An arginine on a helix stands out at this binding site, part of a positively charged patch that lies near acidic residues and exposed loops. The target is an RlpA-like protein containing a double-psi beta-barrel domain, and the binder is a nanobody of 126 residues. All structures and binding effects here are model predictions, and experiments might show something different.

Target sequence: MNVLATSFADPADVAAFKRCKAKGKSDMACFKVGDNGIGKWGHNTAQEHTPMCALPRDVWKKAGKKGGDKVRVWRDNRSVVGILGDTMPLTANIKNGAGIDLNPAFAKALGFKPPFLTPVNWEWYTDVN

Starting nanobody: QVQLVESGGGPVEAGGSLRLSCAASGRTLSIKTMAWFRQAPGKEREFLSVLRLGTDTTSIADSVKGRFTMSRDPAKITVYLQMNGLKPEDTAVYYCAADSSKFLTLPYSAEEYDDWGQGTQVTVSS

Backbone model:
């Protein structure tokens, strides 16, 4: 899948993140602004050092996937495997057109600096080569 | 997992009032919004009201604006629907729903909600 990857789908969250960053705080500290960071399946996605993503509700439901299932994301010469830790709304209701949301650990591993809205490729990952 | 339990339904005379409650338990820290829907016999599920827990921002459907008010308990994950001036057309099963989605402030469609209570019957007699 080729989609836009984002750190924040809501413009208000982008503004809150920027205000927090202006105070000299880390990206991880600022991801919590306006949200407790707890994903649909109970993961603390903002605080986890494991790469975690959110996918649209219709996408993971149609695929028969759930929290804990593996996702590979790549662009350029970087490829990172993480897990599905949260849900985005239905694809039709995502205002910035993003197809995947990346937590701080996932973004860092791919070399992305929040806030971002940038193309990536992704797929469901299995341990079979 | 999130469990939602509605209470406070029952029979009421036209012009009367009821207060519905919905208590959440289980994985409640994942909940971002809570909502009320209703479903009358032979009709589709109708959005009534939604509240975002972090900001207490609410939205009320036009069909019930001025009669229904949504609120929450500040100490726990419990929401209320105060229903005044009840009419026979308000007869329905009333459902509580919870949404854990990132990024959507006040979802209005039932398809955005993964967690639902079993419902409580409200019956308004003339």
């Amino acid at each position: 899948m080729n989609v836009l990857a984002t750190s924040f789908a809501d413009p208000a969250d982008v503004a809150a993140f920027k205000r927090c960053k202006a105070k000299g705080k880390s990206d991880m500290a600022c991801f919590k602004v306006g949200d407790n960071g707890i994903g649909k399946w109970g993961h603390n996605t903002a605080q986890e050092h494991t790469p975690m993503c959110a996918l649209p509700r219709d996408v993971w439901k149609k695929a028969g996937k759930k929290g804990g299932d593996k996702v590979r994301v790549w662009r350029d010469n970087r490829s990172v495997v993480g897990i599905l830790g949260d849900t985005m709304p239905l694809t039709a209701n995502i205002k910035n057109g993003a197809g995947i949301d990346l937590n701080p650990a996932f973004a860092k591993a791919l070399g992305f600096k929040p806030p971002f809205l940038t193309p990536v490729n992704w797929e469901w990952y299995t341990d079979v080569n | 997992q999130v469990q939602l339990v509605e209470s406070g339904g029952g029979p009421v005379e036209a012009g009367g009032s009821l207060r519905l409650s919905c208590a959440a338990s289980g994985r409640t820290l994942s909940i971002k919004t809570m909502a009320w829907f209703r479903q009358a016999p032979g009709k589709e599920r109708e959005f009534l009201s939604v509240l975002r827990l972090g900001t207490d921002t609410t939205s009320i459907a036009d069909s019930v604006k001025g009669r229904f008010t949504m609120s929450r308990d500040p100490a726990k994950i419990t929401v209320y629907l105060q229903m005044n001036g009840l009419k026979p057309e308000d007869t329905a099963v009333y459902y509580c729903a919870a949404d854990s989605s990132k990024f959507l402030t006040l979802p209005y469609s039932a398809e955005e909600y993964d967690d639902w209570g079993q419902g409580t019957q409200v019956t308004v007699s003339s």

Numbering runs sequentially along each chain, without an antibody scheme. Substitutions always belong to the binder, and each variant is built on and compared with the incumbent, the best design so far.

In the starting model, the binder's CDR1 lies along the target loop from Asp35 to Trp41. Its CDR3 reaches the target's Asp86 to Leu90 stretch and the basic patch of Lys40, Arg57 and Lys61.

## Variant 1

What do L29Q in CDR1 and S100L, F103L and D114S in CDR3 do together?

Result: The variant ranks far lower, and the model cannot place it reliably. The binder's Asp114 forms salt bridges with the target's Lys40, Arg57 and Lys61, which neutral serine cannot replace. That is a plausible cause, though the other substitutions may contribute.

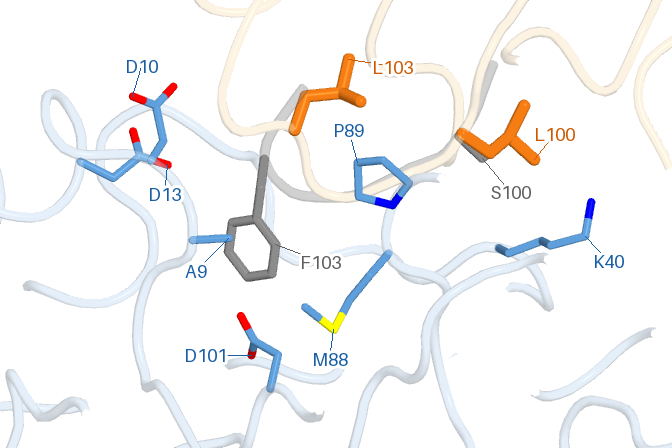
F103L and S100L appear with target Ala9, Lys40 and Met88, with old side chains in gray, new ones in orange and target residues in blue. Throughout, dashed lines are the polar contacts of just the one model drawn; the discussion ignores those that don't recur across predictions.

## Variant 2

How does the binder fare with S30E, K102E, L104F and D114N?

Result: It ranks much lower, with no dependable binding position. The binder's Lys102 pairs with the target's Asp101 and lies against its Asp86, so glutamate would bring like charges together. Asparagine at 114 keeps roughly the shape of aspartate but gives up its charge.

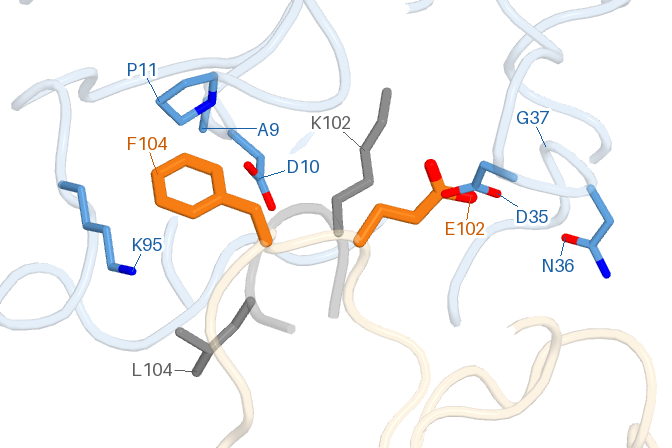
K102E and L104F are laid onto the earlier pose near target Ala9, Asp10 and Asp35.

## Variant 3

What follows from L29I, K32Y, S100N and T105L?

Result: The set is expected to hurt badly, and the modelled placement is uncertain. The binder's Lys32 rests against the target's Asp35 and hydrogen-bonds to its Asn36 and Ile38 backbone. Bulky, uncharged tyrosine may suit this polar spot poorly, but it is not tested alone.

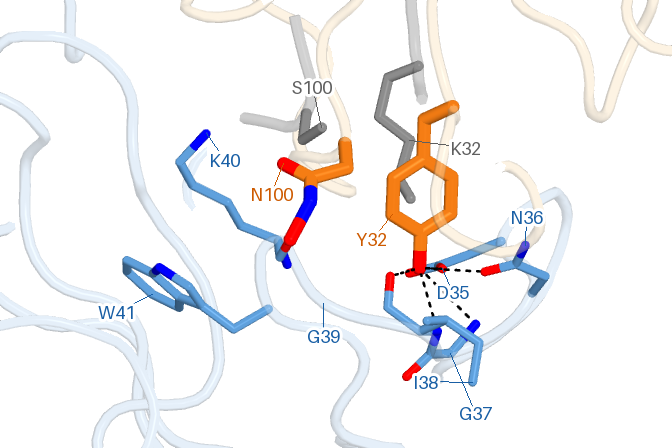
K32Y and S100N are shown beside target Asp35, Asn36, Ile38 and Lys40.

## Variant 4

Where does a design with S30D, F103T, E111I and E112S rank?

Result: Far lower, without a trustworthy pose. The binder's Glu112 has the most to lose: it forms a salt bridge with the target's Arg57 and hydrogen bonds to its Asn93 and Leu90 backbone. Serine is probably too short to span that region, and it carries no charge.

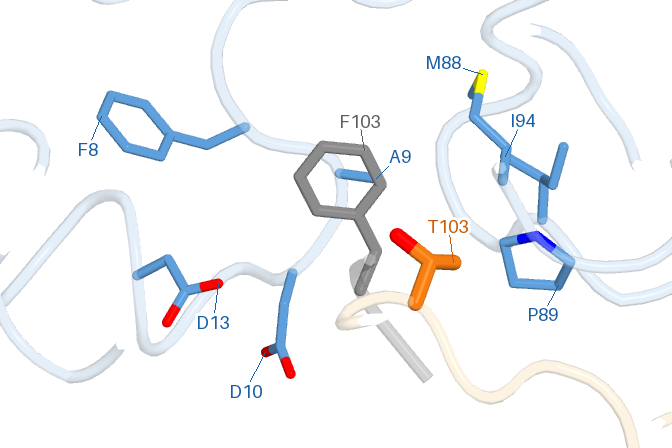
F103T is laid onto the earlier pose near target Ala9, Met88 and Pro89.

## Variant 5

What happens with S30A and D114S?

Result: The pair ranks far lower, and its position on the target is unresolved. S30A removes just a hydroxyl beside the target's Lys40, whereas D114S removes the charge facing the whole basic patch. The latter seems the likelier cause, though the two are not separated.

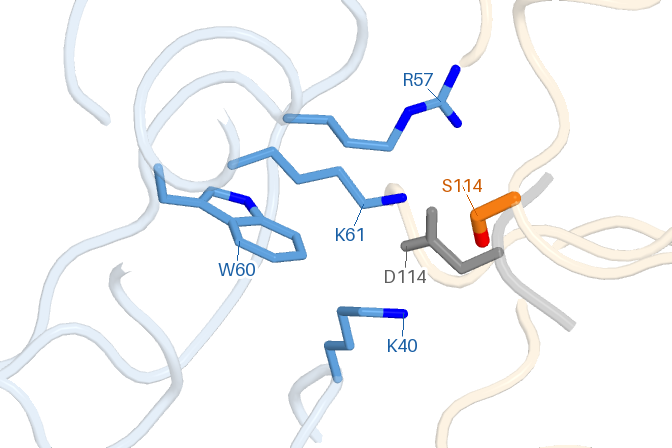
D114S is shown with target Lys40, Arg57, Trp60 and Lys61.

## Variant 6

How does CDR1 respond to L29S and K32F?

Result: These substitutions are expected to hurt greatly, and no convincing pose emerges. The binder's Leu29 bonds to the target's Asn36 through its backbone, which serine could also do. Phenylalanine at 32, however, has no side-chain donor to replace the lysine's hydrogen bonds.

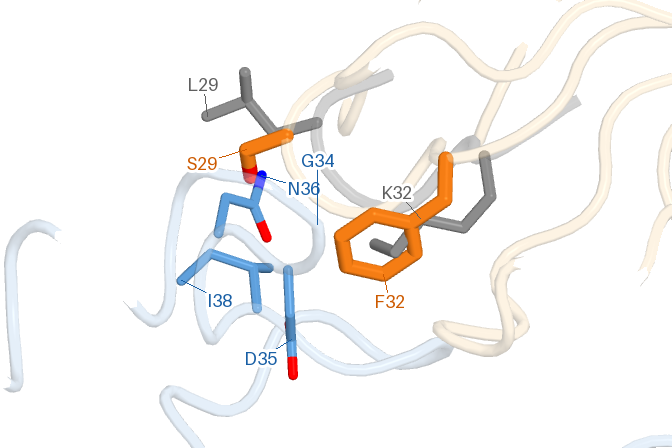
K32F and L29S are shown near target Asp35, Asn36 and Ile38.

## Variant 7

What is the effect of combining L29I, K32L, K102R and E112K?

Result: The variant ranks much lower and cannot be positioned with confidence. E112K would turn attraction to the target's Arg57 into repulsion, while K32L puts a hydrocarbon beside its Asp35. Either could mask whatever the conservative L29I and K102R do.

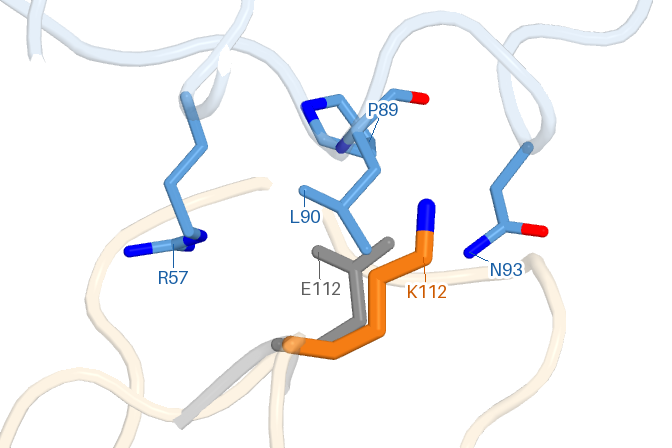
E112K is laid onto the earlier pose beside target Arg57, Pro89, Leu90 and Asn93.

## Variant 8

What do R27Q in CDR1 and F103I in CDR3 change?

Result: The ranking is about level, and the starting design remains the incumbent. Like the arginine, the binder's Gln27 lies against the target's Trp41 and hydrogen-bonds to its backbone, so charge seems dispensable here. Ile103 gives up the phenylalanine's contact with target Ala9 and Met88 and only grazes Pro89 and Asp101, suggesting that the ring contributes little.

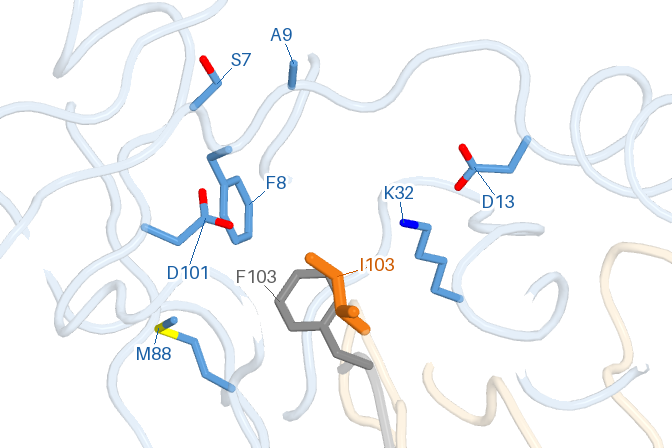
F103I is shown with target Phe8, Ala9, Met88 and Asp101.

## Variant 9

How do L29S and T33V, both in CDR1, compare with the incumbent?

Result: They rank lower. The binder's Ser29 keeps the backbone bond to target Asn36, and position 33 has no lasting target contact either way, so the contacts do not explain the drop. Since L29S is compatible with a pose here, K32F becomes the stronger suspect in variant 6.

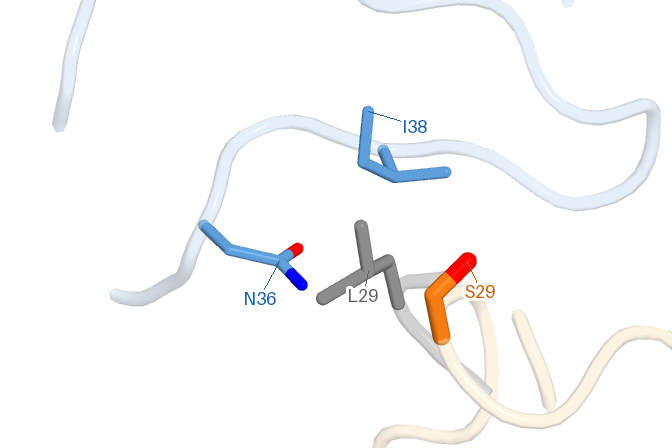
L29S is shown beside target Asn36 and Ile38.

## Variant 10

What comes of pairing L29H with F103N?

Result: The pair is expected to hurt. The binder's His29 retains the bond to target Asn36 and adds contact with Ile38, while its Asn103 keeps target Ala9 and trades Met88 for Pro89. These shifts offer no clear explanation.

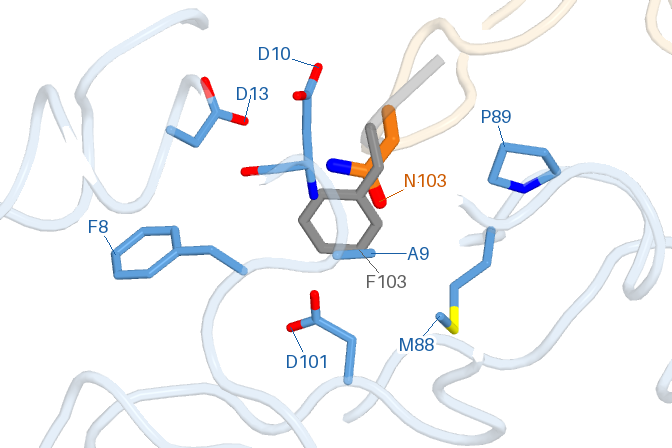
F103N is shown with target Ala9, Met88 and Pro89.

## Variant 11

What happens when K32R and K102R replace a lysine in each of CDR1 and CDR3?

Result: The variant ranks far higher and becomes the incumbent. The binder's Arg32 forms salt bridges with target Asp35 and Asp86 and keeps the bond to the Ile38 backbone, though it loses the one to Asn36. Its Arg102 retains the links to target Asp101 and the Thr87 backbone, now nestles against Phe8 and Phe31, and hydrogen-bonds to the backbones of Ser7 and Phe31. Elsewhere, the binder's Ser30 gains a bond to the target's Gly39 backbone, and its Phe103 leaves Met88.

Arginine keeps lysine's charge while adding reach and a flat group rich in hydrogen-bond donors. That probably suits this mix of acids, carbonyls and rings, although neither substitution can be credited alone.

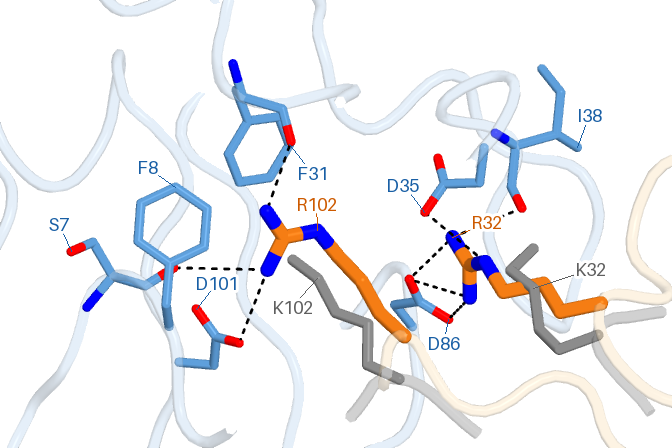
K102R and K32R are shown with target Phe8, Phe31, Asp35, Asp86 and Asp101.

## Variant 12

How does the new incumbent take R32H, S101D, F103D and T105K?

Result: The variant ranks far lower, with no credible placement. Histidine is shorter and mostly neutral, so it is unlikely to sustain the salt bridges of the binder's Arg32. F103D also puts an acid near target Asp10, and the bonds from the binder's Ser101 to Arg57 and Thr105 to Asp10 are at risk.

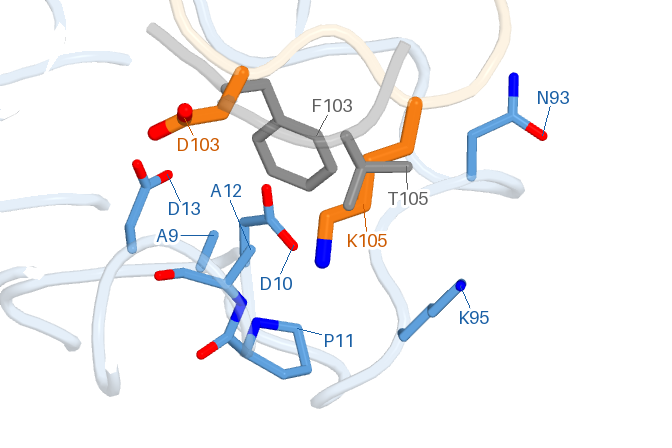
T105K and F103D are laid onto the earlier pose near target Ala9, Asp10 and Asp13.

## Variant 13

What do L29Y, S30F, S100N and T105H bring?

Result: They are expected to hurt considerably. The binder's Tyr29 loses the backbone bond to target Asn36, its Phe30 trades Gly39 and Lys40 for Ile38 and Gly42, and its His105 leaves Asp10 for Pro89 and Asn93. The binder's Arg27 also loses target Trp41, and its Arg32 loses Asp86.

New hydrogen bonds, including those from the binder's Asn100 to target Lys40, do not compensate. The added rings may be crowding CDR1 out of position.

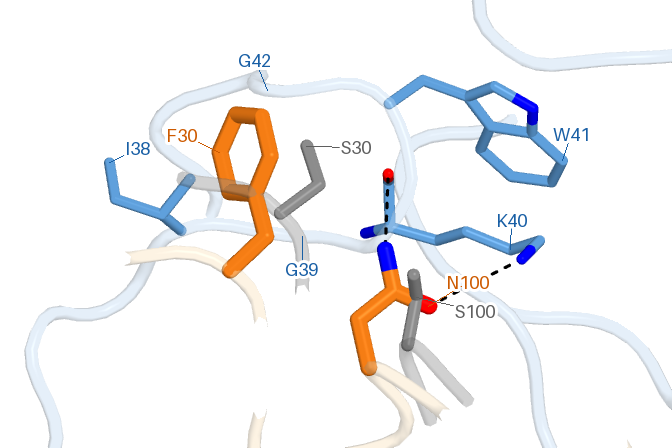
S30F and S100N are shown along target Ile38, Gly39, Lys40, Trp41 and Gly42.

## Variant 14

Where do S30F, S101Q, E112W and D114Q leave the design?

Result: It ranks much lower, and the model settles on no reliable arrangement. Neither tryptophan at 112 nor glutamine at 114 can form a salt bridge with the target's Arg57. Losing both charges is a likely cause, though the larger side chains at 30 and 101 may add to it.

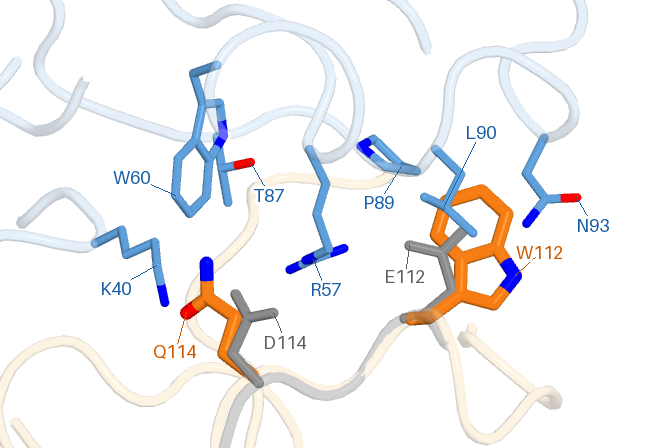
E112W and D114Q are laid onto the earlier pose beside target Lys40, Arg57 and Leu90.

## Variant 15

What if S101E and D114V move a negative charge within CDR3?

Result: The move is expected to hurt severely, leaving the pose in doubt. The binder's Ser101 hydrogen-bonds to target Arg57, so glutamate might seem a suitable replacement. Yet it does not make up for valine at 114, and may itself be too large beside the target's Pro89.

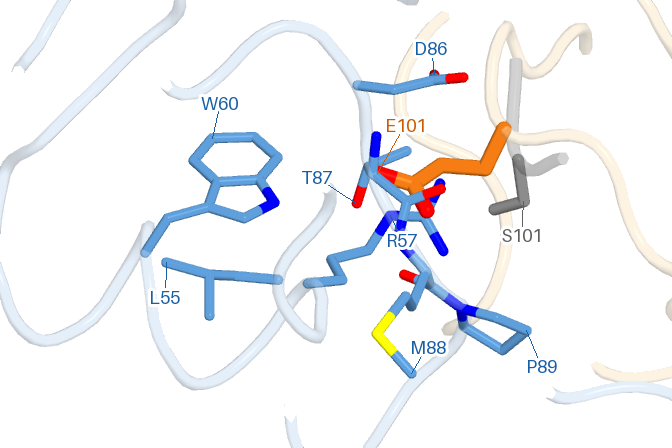
S101E is laid onto the earlier pose near target Arg57, Asp86 and Pro89.

## Variant 16

How do the neighbouring substitutions R102Y and F103R fare?

Result: They rank far lower. The binder's Tyr102 merely brushes target Pro89, losing the arginine's salt bridge, hydrogen bonds and aromatic contacts, and its Arg103 hardly reaches Asp13. The binder's Glu112 also loses its salt bridge with target Arg57. A positive charge one position along apparently cannot stand in for Arg102.

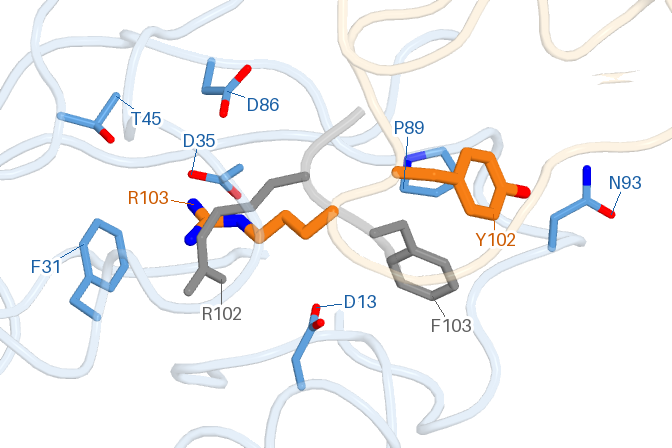
R102Y and F103R are shown with target Asp13, Phe31 and Pro89, the old binder laid onto the new pose.

## Variant 17

What results from G54S in CDR2 with F103S, S109D and E111A in CDR3?

Result: The variant ranks higher and becomes the incumbent. The binder's Asp109 hydrogen-bonds to target Asn93, which the serine only skimmed. Its Ser54, Ser103 and Ala111 touch the target only lightly, so the phenylalanine again looks dispensable.

The binder's Arg32 gains target Phe31 and Asn36 but loses Asp86, its Ser101 trades the Arg57 bond for contact with Thr87, and its Ser30 loses the Gly39 bond. The new Asn93 bond may help, but no substitution is isolated.

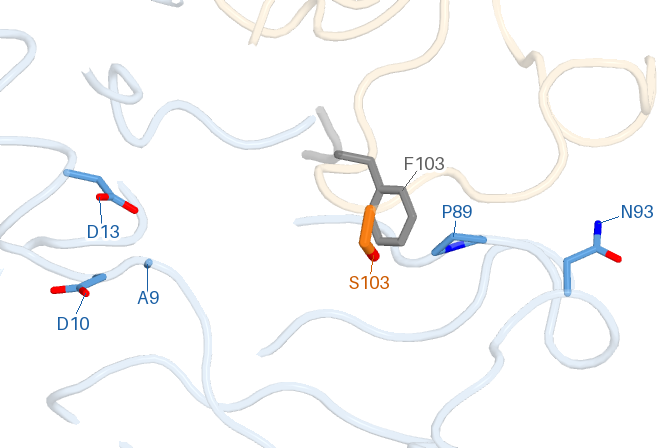
F103S is shown with target Ala9, Asp10 and Pro89.

## The overall best

Variant 17 is the best design, carrying K32R, G54S, K102R, F103S, S109D and E111A. It ranks far higher than the start, and its interface is predicted with confidence.

Final nanobody: QVQLVESGGGPVEAGGSLRLSCAASGRTLSIRTMAWFRQAPGKEREFLSVLRLSTDTTSIADSVKGRFTMSRDPAKITVYLQMNGLKPEDTAVYYCAADSSRSLTLPYDAAEYDDWGQGTQVTVSS

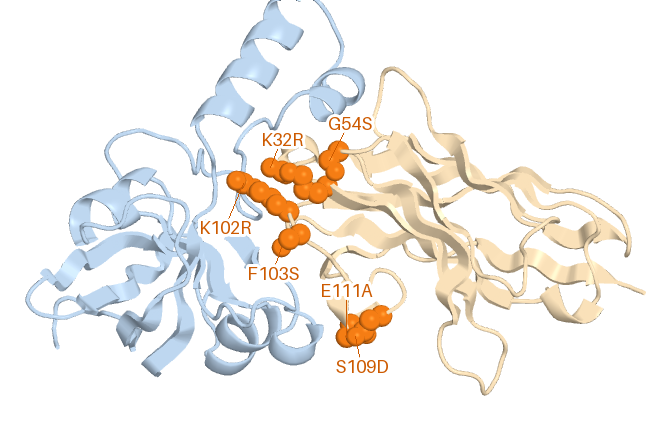
The whole final complex shows the target in pale blue, the binder in pale orange and side chains that differ from the start as orange spheres.

## What this target wants

The predictions favor acidic side chains facing the target's Lys40, Arg57 and Lys61. The binder's Asp99, Glu112 and Asp114 supply them, and every variant replacing Glu112 or Asp114 ranks far lower, though always alongside other substitutions.

They also favor arginine at binder positions 32 and 102. In the final model, Arg32 pairs with target Asp35 and bonds to the adjoining loop, while Arg102 pairs with Asp86, lies against Phe8 and bonds to Gly37 and Thr45.

Around this charged core, the favored design keeps Leu29 and small serines at 30, 100 and 101, with Asp109 accepting a hydrogen bond from target Asn93. Binder position 27 appears to tolerate glutamine, and 103 needs no ring. The predictions argue against neutralizing or reversing the core charges, putting aromatic or hydrophobic residues at 32, and crowding positions 29 and 30 with bulky rings.